# Fitting a nanobody to the helical face of a mycobacterial DUF732 protein

This site on a DUF732 domain-containing protein from Mycobacteriaceae posed a problem of mixed chemistry. Its helices displayed tryptophan and tyrosine rings among charged and amide side chains, so a binder had to cover nonpolar surface without leaving buried polar groups unpaired. All structures and outcomes here were computed, and none was measured.

Target sequence: MTVRRHYNFPNNDALSYGRGICDSVTRGESYGQIMGDVKRDVTPSDEYAANYLVSYAVNILCPAEIWQLRNSAAHYQPPGE

Starting nanobody (VHH): QVQLQESGGGLEQAGDSLRLSCAASGLTSSIDEMGWFRQAPGKEREFVAYIILRDGTAYYTNSVKGRFTISRDNAKNTVYLQMNSLKPEDTAVYYCARYEPSPSGLPLLGKIYWGQGTQVTVSS

The two are predicted to dock like this:
Amino acid sequence: MTVRRHYNFPNNDALSYGRGICDSVTRGESYGQIMGDVKRDVTPSDEYAANYLVSYAVNILCPAEIWQLRNSAAHYQPPGE
Amino acid sequence: QVQLQESGGGLEQAGDSLRLSCAASGLTSSIDEMGWFRQAPGKEREFVAYIILRDGTAYYTNSVKGRFTISRDNAKNTVYLQMNSLKPEDTAVYYCARYEPSPSGLPLLGKIYWGQGTQVTVSS
Repeated sequence: MTVRRHYNFPNNDALSYGRGICDSVTRGESYGQIMGDVKRDVTPSDEYAANYLVSYAVNILCPAEIWQLRNSAAHYQPPGE
Repeated sequence: QVQLQESGGGLEQAGDSLRLSCAASGLTSSIDEMGWFRQAPGKEREFVAYIILRDGTAYYTNSVKGRFTISRDNAKNTVYLQMNSLKPEDTAVYYCARYEPSPSGLPLLGKIYWGQGTQVTVSS
């Protein structure tokens, strides 16, 4: 139930960072742009860790935005395994 | 394979109401969420509303809150979009959509499946 993974956020402020993810989606930033930002700002920064963080933040803080994010993710070139 | 069939589009006057339907057929047992998007001429397809089929929780884009209502009939594998107080800005092709989660379990790597669309035109 609780996220097990330990993330390191700028200024140790996960809530403000999550709200920033929501603002980015609302502004029309794509999944790829947001993933790029998250990988730069937050550790761990592998593709799966970033995906879980972005998904969790949007589902908790701005659930109406999840379909817009899914739509842009569908057009994104997925990373290799 | 799952097929989505929209219906109910048409020509309406501003202030009128219209109800869209989307029936899902085929392998529907894995459908958790369905939604509506719309695409106006010269614009990108935009989110309108979605519903979680298990519990009926619904979400809306801001421009339609208070005017549009999404609902479900799980026995018929059908969702509806009730559109009240229509405005010319609501003119668009409306697409039904469903989301199939990724087999890998990563929430944002699933697939969106689209219907063929139904035209809604609202004149003043």

Numbering is sequential along each chain and follows no antibody scheme. Every mutation was made in the binder, on the running best, and was carried forward only where stated.

## CDR3 against the helices

Gly105→Pro changed a CDR3 residue that only grazed target Tyr52. The predicted result was a setback. No reliable pose emerged, and proline may have restricted a backbone that needed glycine's freedom.

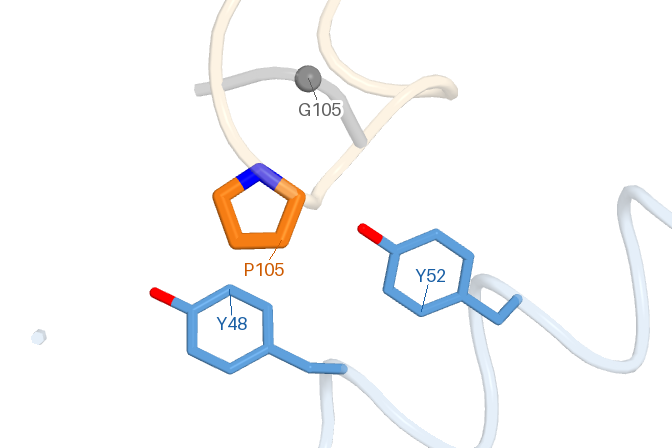
Gly105→Pro overlaid on the earlier pose, with the old residue gray, the new one orange and target Tyr48 and Tyr52 blue. The close-ups each come from a single predicted structure, whose polar contacts are dashed; the discussion ignores those that don't recur across predictions.

Tyr99→Ile replaced a ring lying against target Trp67 and Arg70. This variant was predicted to be a much weaker binder than the running best. It could not be placed with confidence; a short, branched side chain probably could not match the ring's broad face.

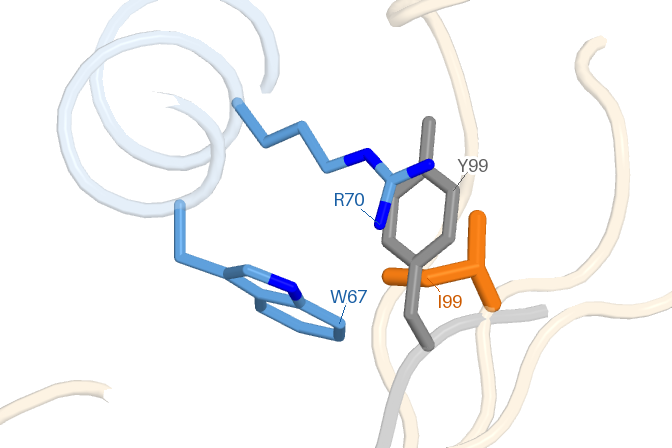
Tyr99→Ile beside target Trp67 and Arg70.

Ile112→Leu moved the branch point of a side chain touching target Trp67, Arg70 and Asn71. Carrying it, the modelled complex appeared more stable than the running best, and Leu112 was kept. Leucine met the same partners, while binder framework residue Phe47 gained contact with target Gln68, suggesting a subtly better fit.

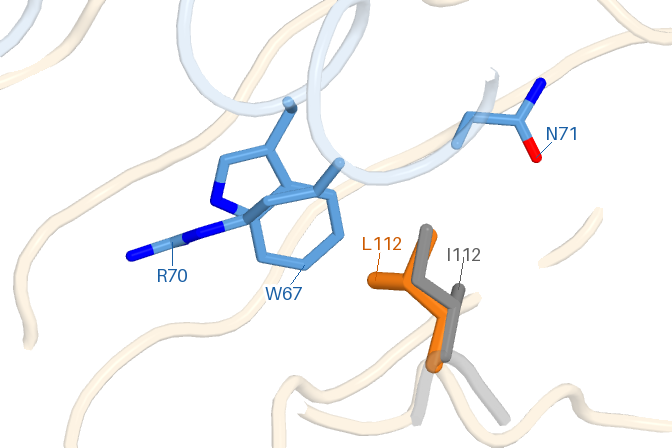
Ile112→Leu beside target Trp67, Arg70 and Asn71.

Pro107→Ile + Leu112→Ile replaced a proline resting on target Tyr52 and Ser55 and reversed the previous mutation. The pair seemed unfavorable to predicted binding. Ile107 met target Ser55, Asn59 and Ile66, with a backbone hydrogen bond to Arg70, while position 112 kept its partners. The reversal may explain the loss, leaving Ile107's own effect unclear.

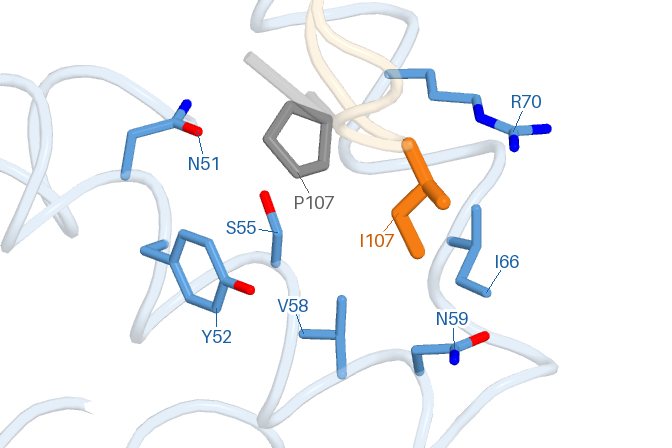
Pro107→Ile among target Tyr52, Ser55, Asn59, Ile66 and Arg70.

Met34→Tyr + Leu106→Trp enlarged a CDR1 residue that scarcely reached target Trp67 and a CDR3 residue lying on target Tyr48 and Asn51. The computed outcome was a large setback. With no dependable pose, crowding by either ring remained only a guess.

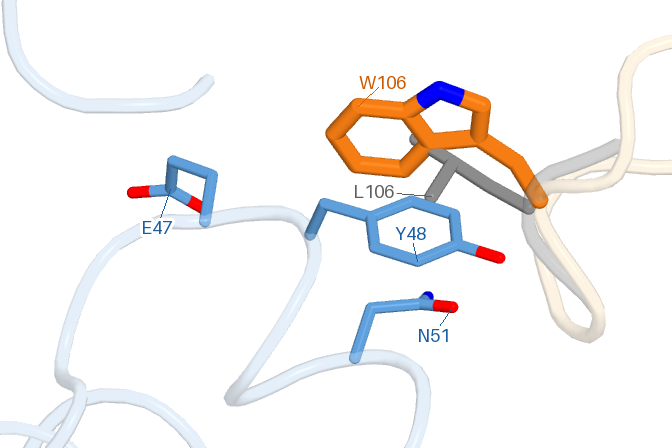
Leu106→Trp near target Glu47, Tyr48 and Asn51.

## The rim around target Trp67 and the CDR3 tip

Glu33→Gln + Tyr50→Trp altered residues that both touched target Trp67. Glu33 also hydrogen-bonded to it and formed a salt bridge with target Arg70, while Tyr50, in CDR2, hydrogen-bonded to the backbone of target Pro63. The variant was expected to bind far more weakly than the running best. Its pose was unresolved, and losing the charge, the hydroxyl or both could have been responsible.

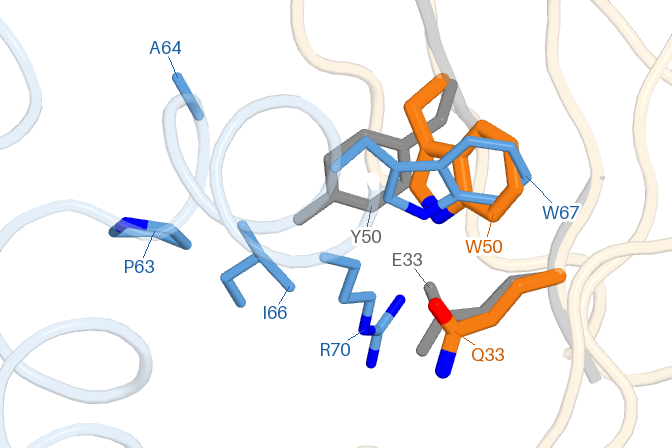
Glu33→Gln + Tyr50→Trp overlaid on the earlier pose near target Pro63, Trp67 and Arg70.

Glu33→Gly + Pro107→Leu removed that same acidic side chain and the proline on target Tyr52 and Ser55. With both mutations, the modelled complex appeared much less stable than the running best. No trustworthy pose was found. Loss of the salt bridge was again a plausible cause, though it was not isolated.

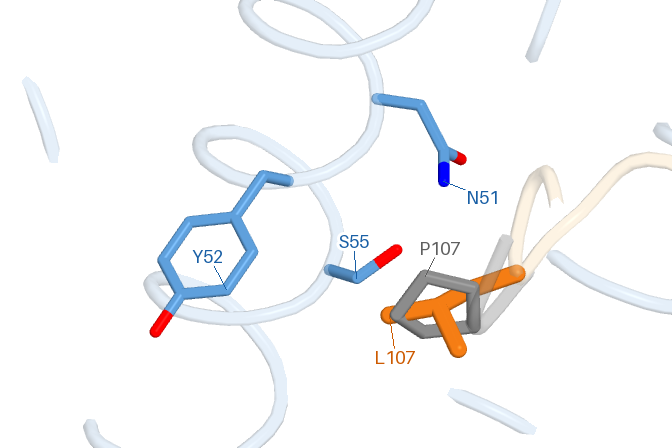
Pro107→Leu near target Asn51, Tyr52 and Ser55.

Tyr59→Leu + Leu108→Tyr replaced a CDR2 ring covering target Pro63 and Ala64 and a leucine touching target Tyr31, Val54, Ser55 and Leu69. Together they seemed to harm predicted binding. Tyr108 reached target Tyr31, Ala73, Tyr76 and Pro78 and hydrogen-bonded to Glu47. However, Leu59 held only target Pro63, and binder Tyr50 lost its hydrogen bond, so losses around CDR2 may have outweighed the new contacts.

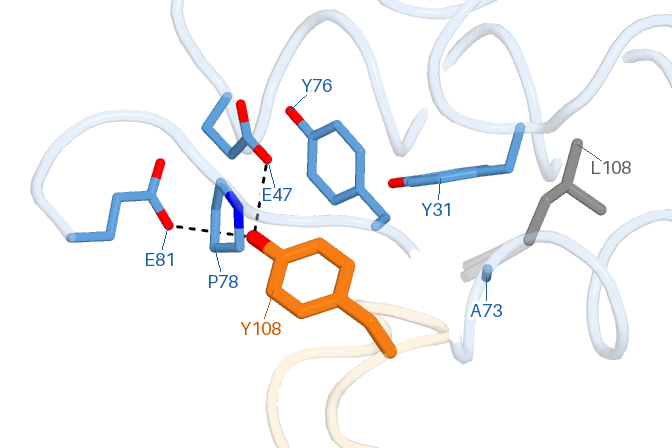
Leu108→Tyr near target Tyr31, Glu47, Tyr76 and Pro78, with the old binder overlaid on the new pose.

Tyr59→Leu + Leu106→Phe again removed the ring over target Pro63 and Ala64, and enlarged the leucine on target Tyr48 and Asn51. The prediction amounted to a severe setback. No pose was convincing. The result echoed the Trp106 variant and hinted at limited room for rings, but Leu59 could have shared the blame.

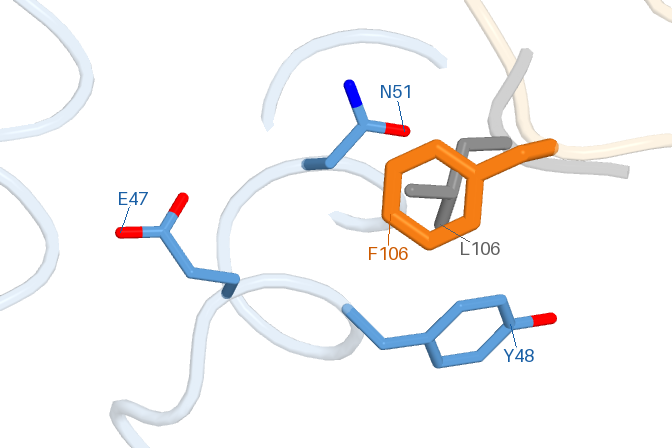
Leu106→Phe near target Glu47, Tyr48 and Asn51.

Arg98→Leu removed a positive charge from a CDR3 residue at the fringe of target Trp67. This variant was computed to be a weaker binder than the running best. Leucine remained just as peripheral, and binder Phe47 lost target Gln68; the contacts explained little.

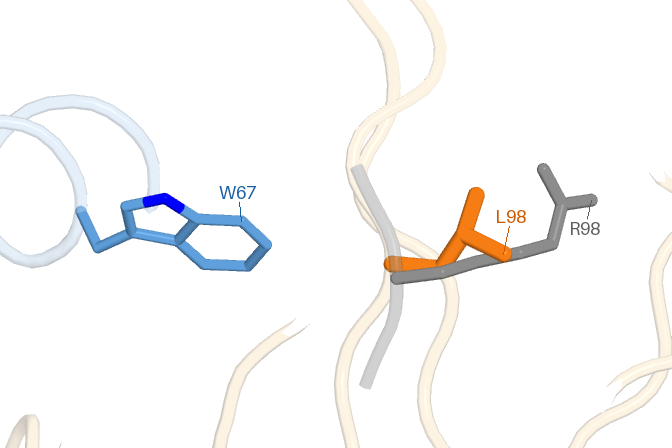
Arg98→Leu near target Trp67.

Glu33→Asp shortened the acid that engaged target Trp67 and Arg70. Carrying it, the predicted complex appeared far less stable than the running best. The salt bridge survived, but the hydrogen bond and packing with Trp67 vanished, and binder Phe37, Phe47 and Tyr59 also lost contacts. In this background, aspartate apparently could not reach both partners.

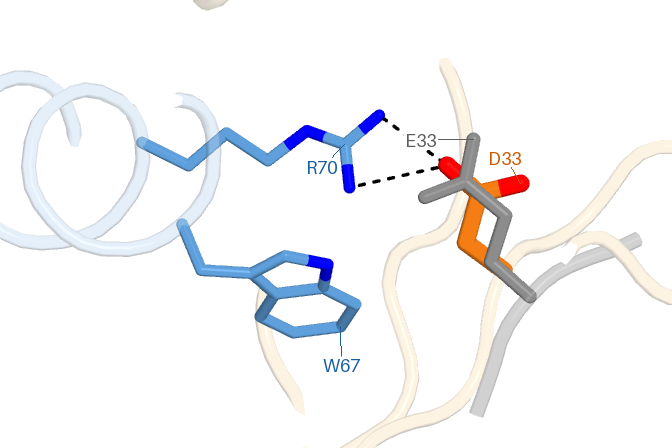
Glu33→Asp beside target Trp67 and Arg70.

## From target Tyr31 and Asn51 across to Arg70

Pro107→Ile + Leu108→Tyr changed both the proline on target Tyr52 and Ser55 and the leucine on target Tyr31, Val54, Ser55 and Leu69. The pair seemed favorable to predicted binding and was carried forward. Ile107 took over target Tyr31, Ser55 and Leu69 and touched Arg70, while Tyr108 lay against target Tyr31, Tyr76 and Pro78. The backbones of binder Gly105 and Ile107 hydrogen-bonded to target Asn51. Each mutation had fared poorly with another partner; here isoleucine probably filled the space that position 108 vacated.

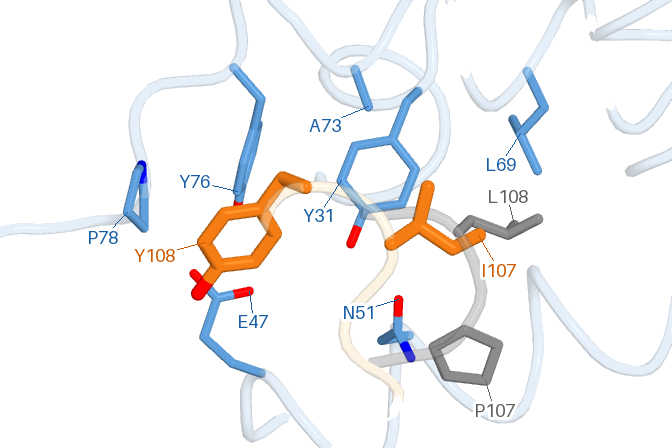
Pro107→Ile + Leu108→Tyr near target Tyr31, Asn51, Leu69 and Tyr76, with the old binder overlaid on the new pose.

Ser104→Asp + Leu112→Ile changed a serine skimming target Tyr48 and a leucine now touching target Trp67 and Asn71. The predicted change was neutral, and neither mutation was kept. Asp104 packed against and hydrogen-bonded to target Tyr48, and Ile112 added target Arg70. The cost of stripping water from aspartate may have offset these gains.

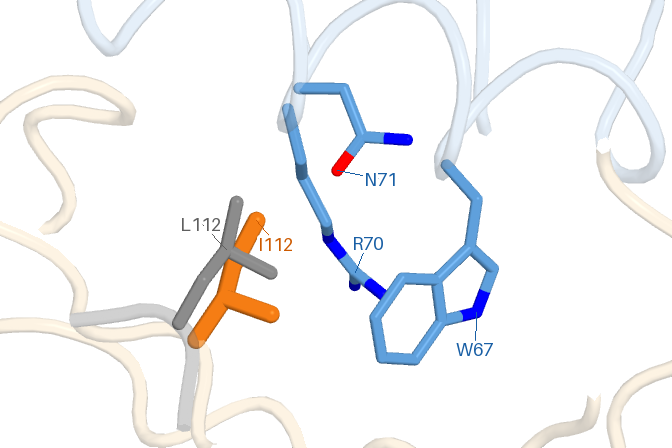
Leu112→Ile beside target Trp67, Arg70 and Asn71.

Glu33→Asp + Arg98→Leu shortened the acid bonded to target Trp67 and Arg70 and replaced the arginine at the edge of Trp67. This variant was predicted to be a stronger binder than the running best, and both mutations were kept. Asp33 now held both the hydrogen bond and the salt bridge, while Leu98 stayed peripheral. Binder Tyr50 gained packing on target Pro63, as did Ile107 on target Ala73. Since each mutation had lost alone, the benefit presumably depended on their pairing, the remodelled CDR3 or both.

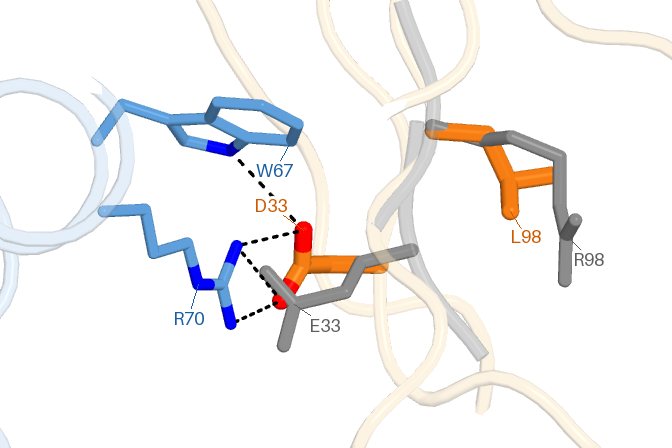
Glu33→Asp + Arg98→Leu beside target Trp67 and Arg70.

Tyr99→Gln + Leu106→Ser replaced the ring on target Trp67 and Arg70 and the leucine on target Glu47, Tyr48 and Asn51. With these polar side chains, the modelled complex appeared much less stable than the running best. Gln99 hydrogen-bonded to target Arg70 but left Trp67, Ser106 hardly reached target Asn51, and binder Gly105 lost its hydrogen bond. The new bond probably could not repay the lost nonpolar packing.

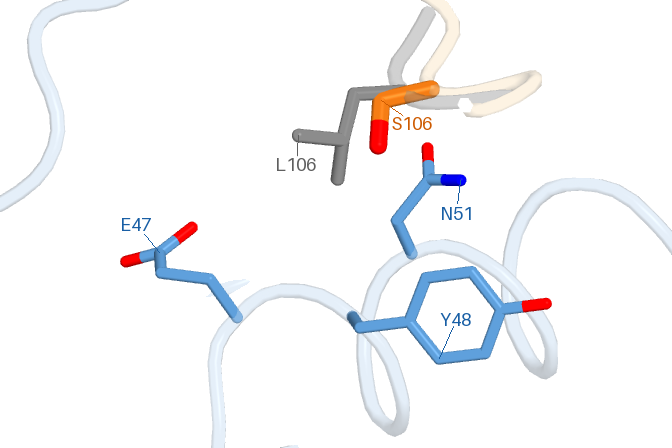
Leu106→Ser near target Glu47, Tyr48 and Asn51.

## The edges at target Pro78 and Pro63

Ser104→Asp + Tyr108→Thr changed the serine brushing target Tyr48 and a ring that spanned target Tyr31, Ala73, Tyr76 and Pro78 and hydrogen-bonded to Glu47. The pair seemed strongly unfavorable to predicted binding. Asp104 made only glancing contact. Thr108 kept target Tyr31 and hydrogen-bonded to Asn51, but the binder's backbone bonds to Asn51 disappeared. Threonine was probably too small to cover the patch.

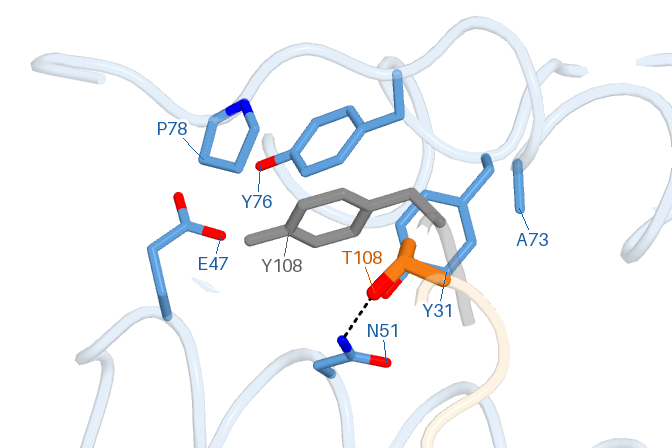
Tyr108→Thr among target Tyr31, Glu47, Asn51, Tyr76 and Pro78.

Tyr59→Phe took the hydroxyl off the ring covering target Pro63 and Ala64. The computed effect was neutral, and tyrosine stayed. Phenylalanine kept the same contacts, suggesting that the hydroxyl added little.

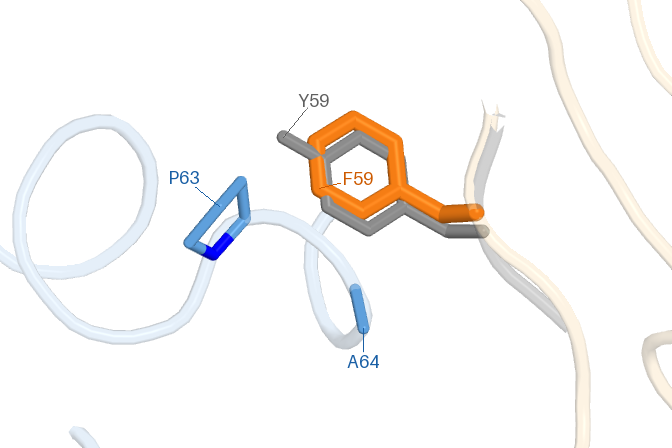
Tyr59→Phe beside target Pro63 and Ala64.

## The whole interface

The overall best design carried Glu33→Asp + Arg98→Leu + Pro107→Ile + Leu108→Tyr + Ile112→Leu. It was predicted to bind far better than the starting nanobody, with a confidently modelled interface.

Final sequence: QVQLQESGGGLEQAGDSLRLSCAASGLTSSIDDMGWFRQAPGKEREFVAYIILRDGTAYYTNSVKGRFTISRDNAKNTVYLQMNSLKPEDTAVYYCALYEPSPSGLIYLGKLYWGQGTQVTVSS

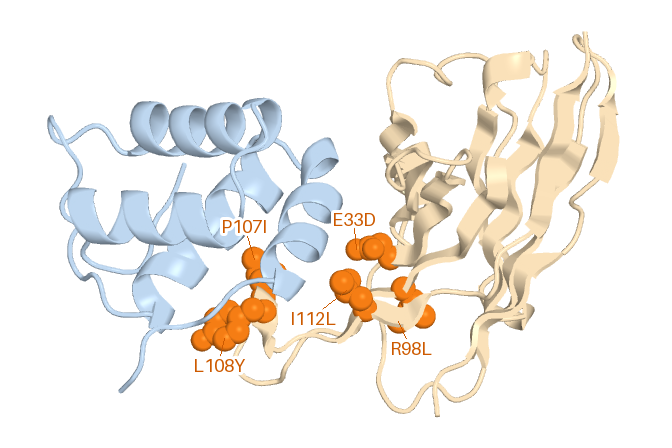
The final complex, with the target pale blue, the binder pale orange and the mutated side chains as orange spheres.

Around target Trp67 and Arg70, the predictions favored an acid at binder position 33, an aromatic ring at 99 and leucine at 112, supported by binder Phe37, Phe47 and Ala97. Aspartate at 33 was preferred only alongside Leu98 and the remodelled CDR3. Near target Pro63, they favored keeping binder Tyr50 with its hydrogen bond, and either tyrosine or phenylalanine at 59.

At the CDR3 tip, the predictions favored glycine at 105, a medium aliphatic side chain at 106, and Ile107 paired with Tyr108, with the loop's backbone bonded to target Asn51. They disfavored proline at 105 and variants that lost the charge at 33 or the ring at 99, put a ring or serine at 106, or carried leucine at 59 or threonine at 108. Most of these warnings came from paired mutations, so they apply less firmly to any one position.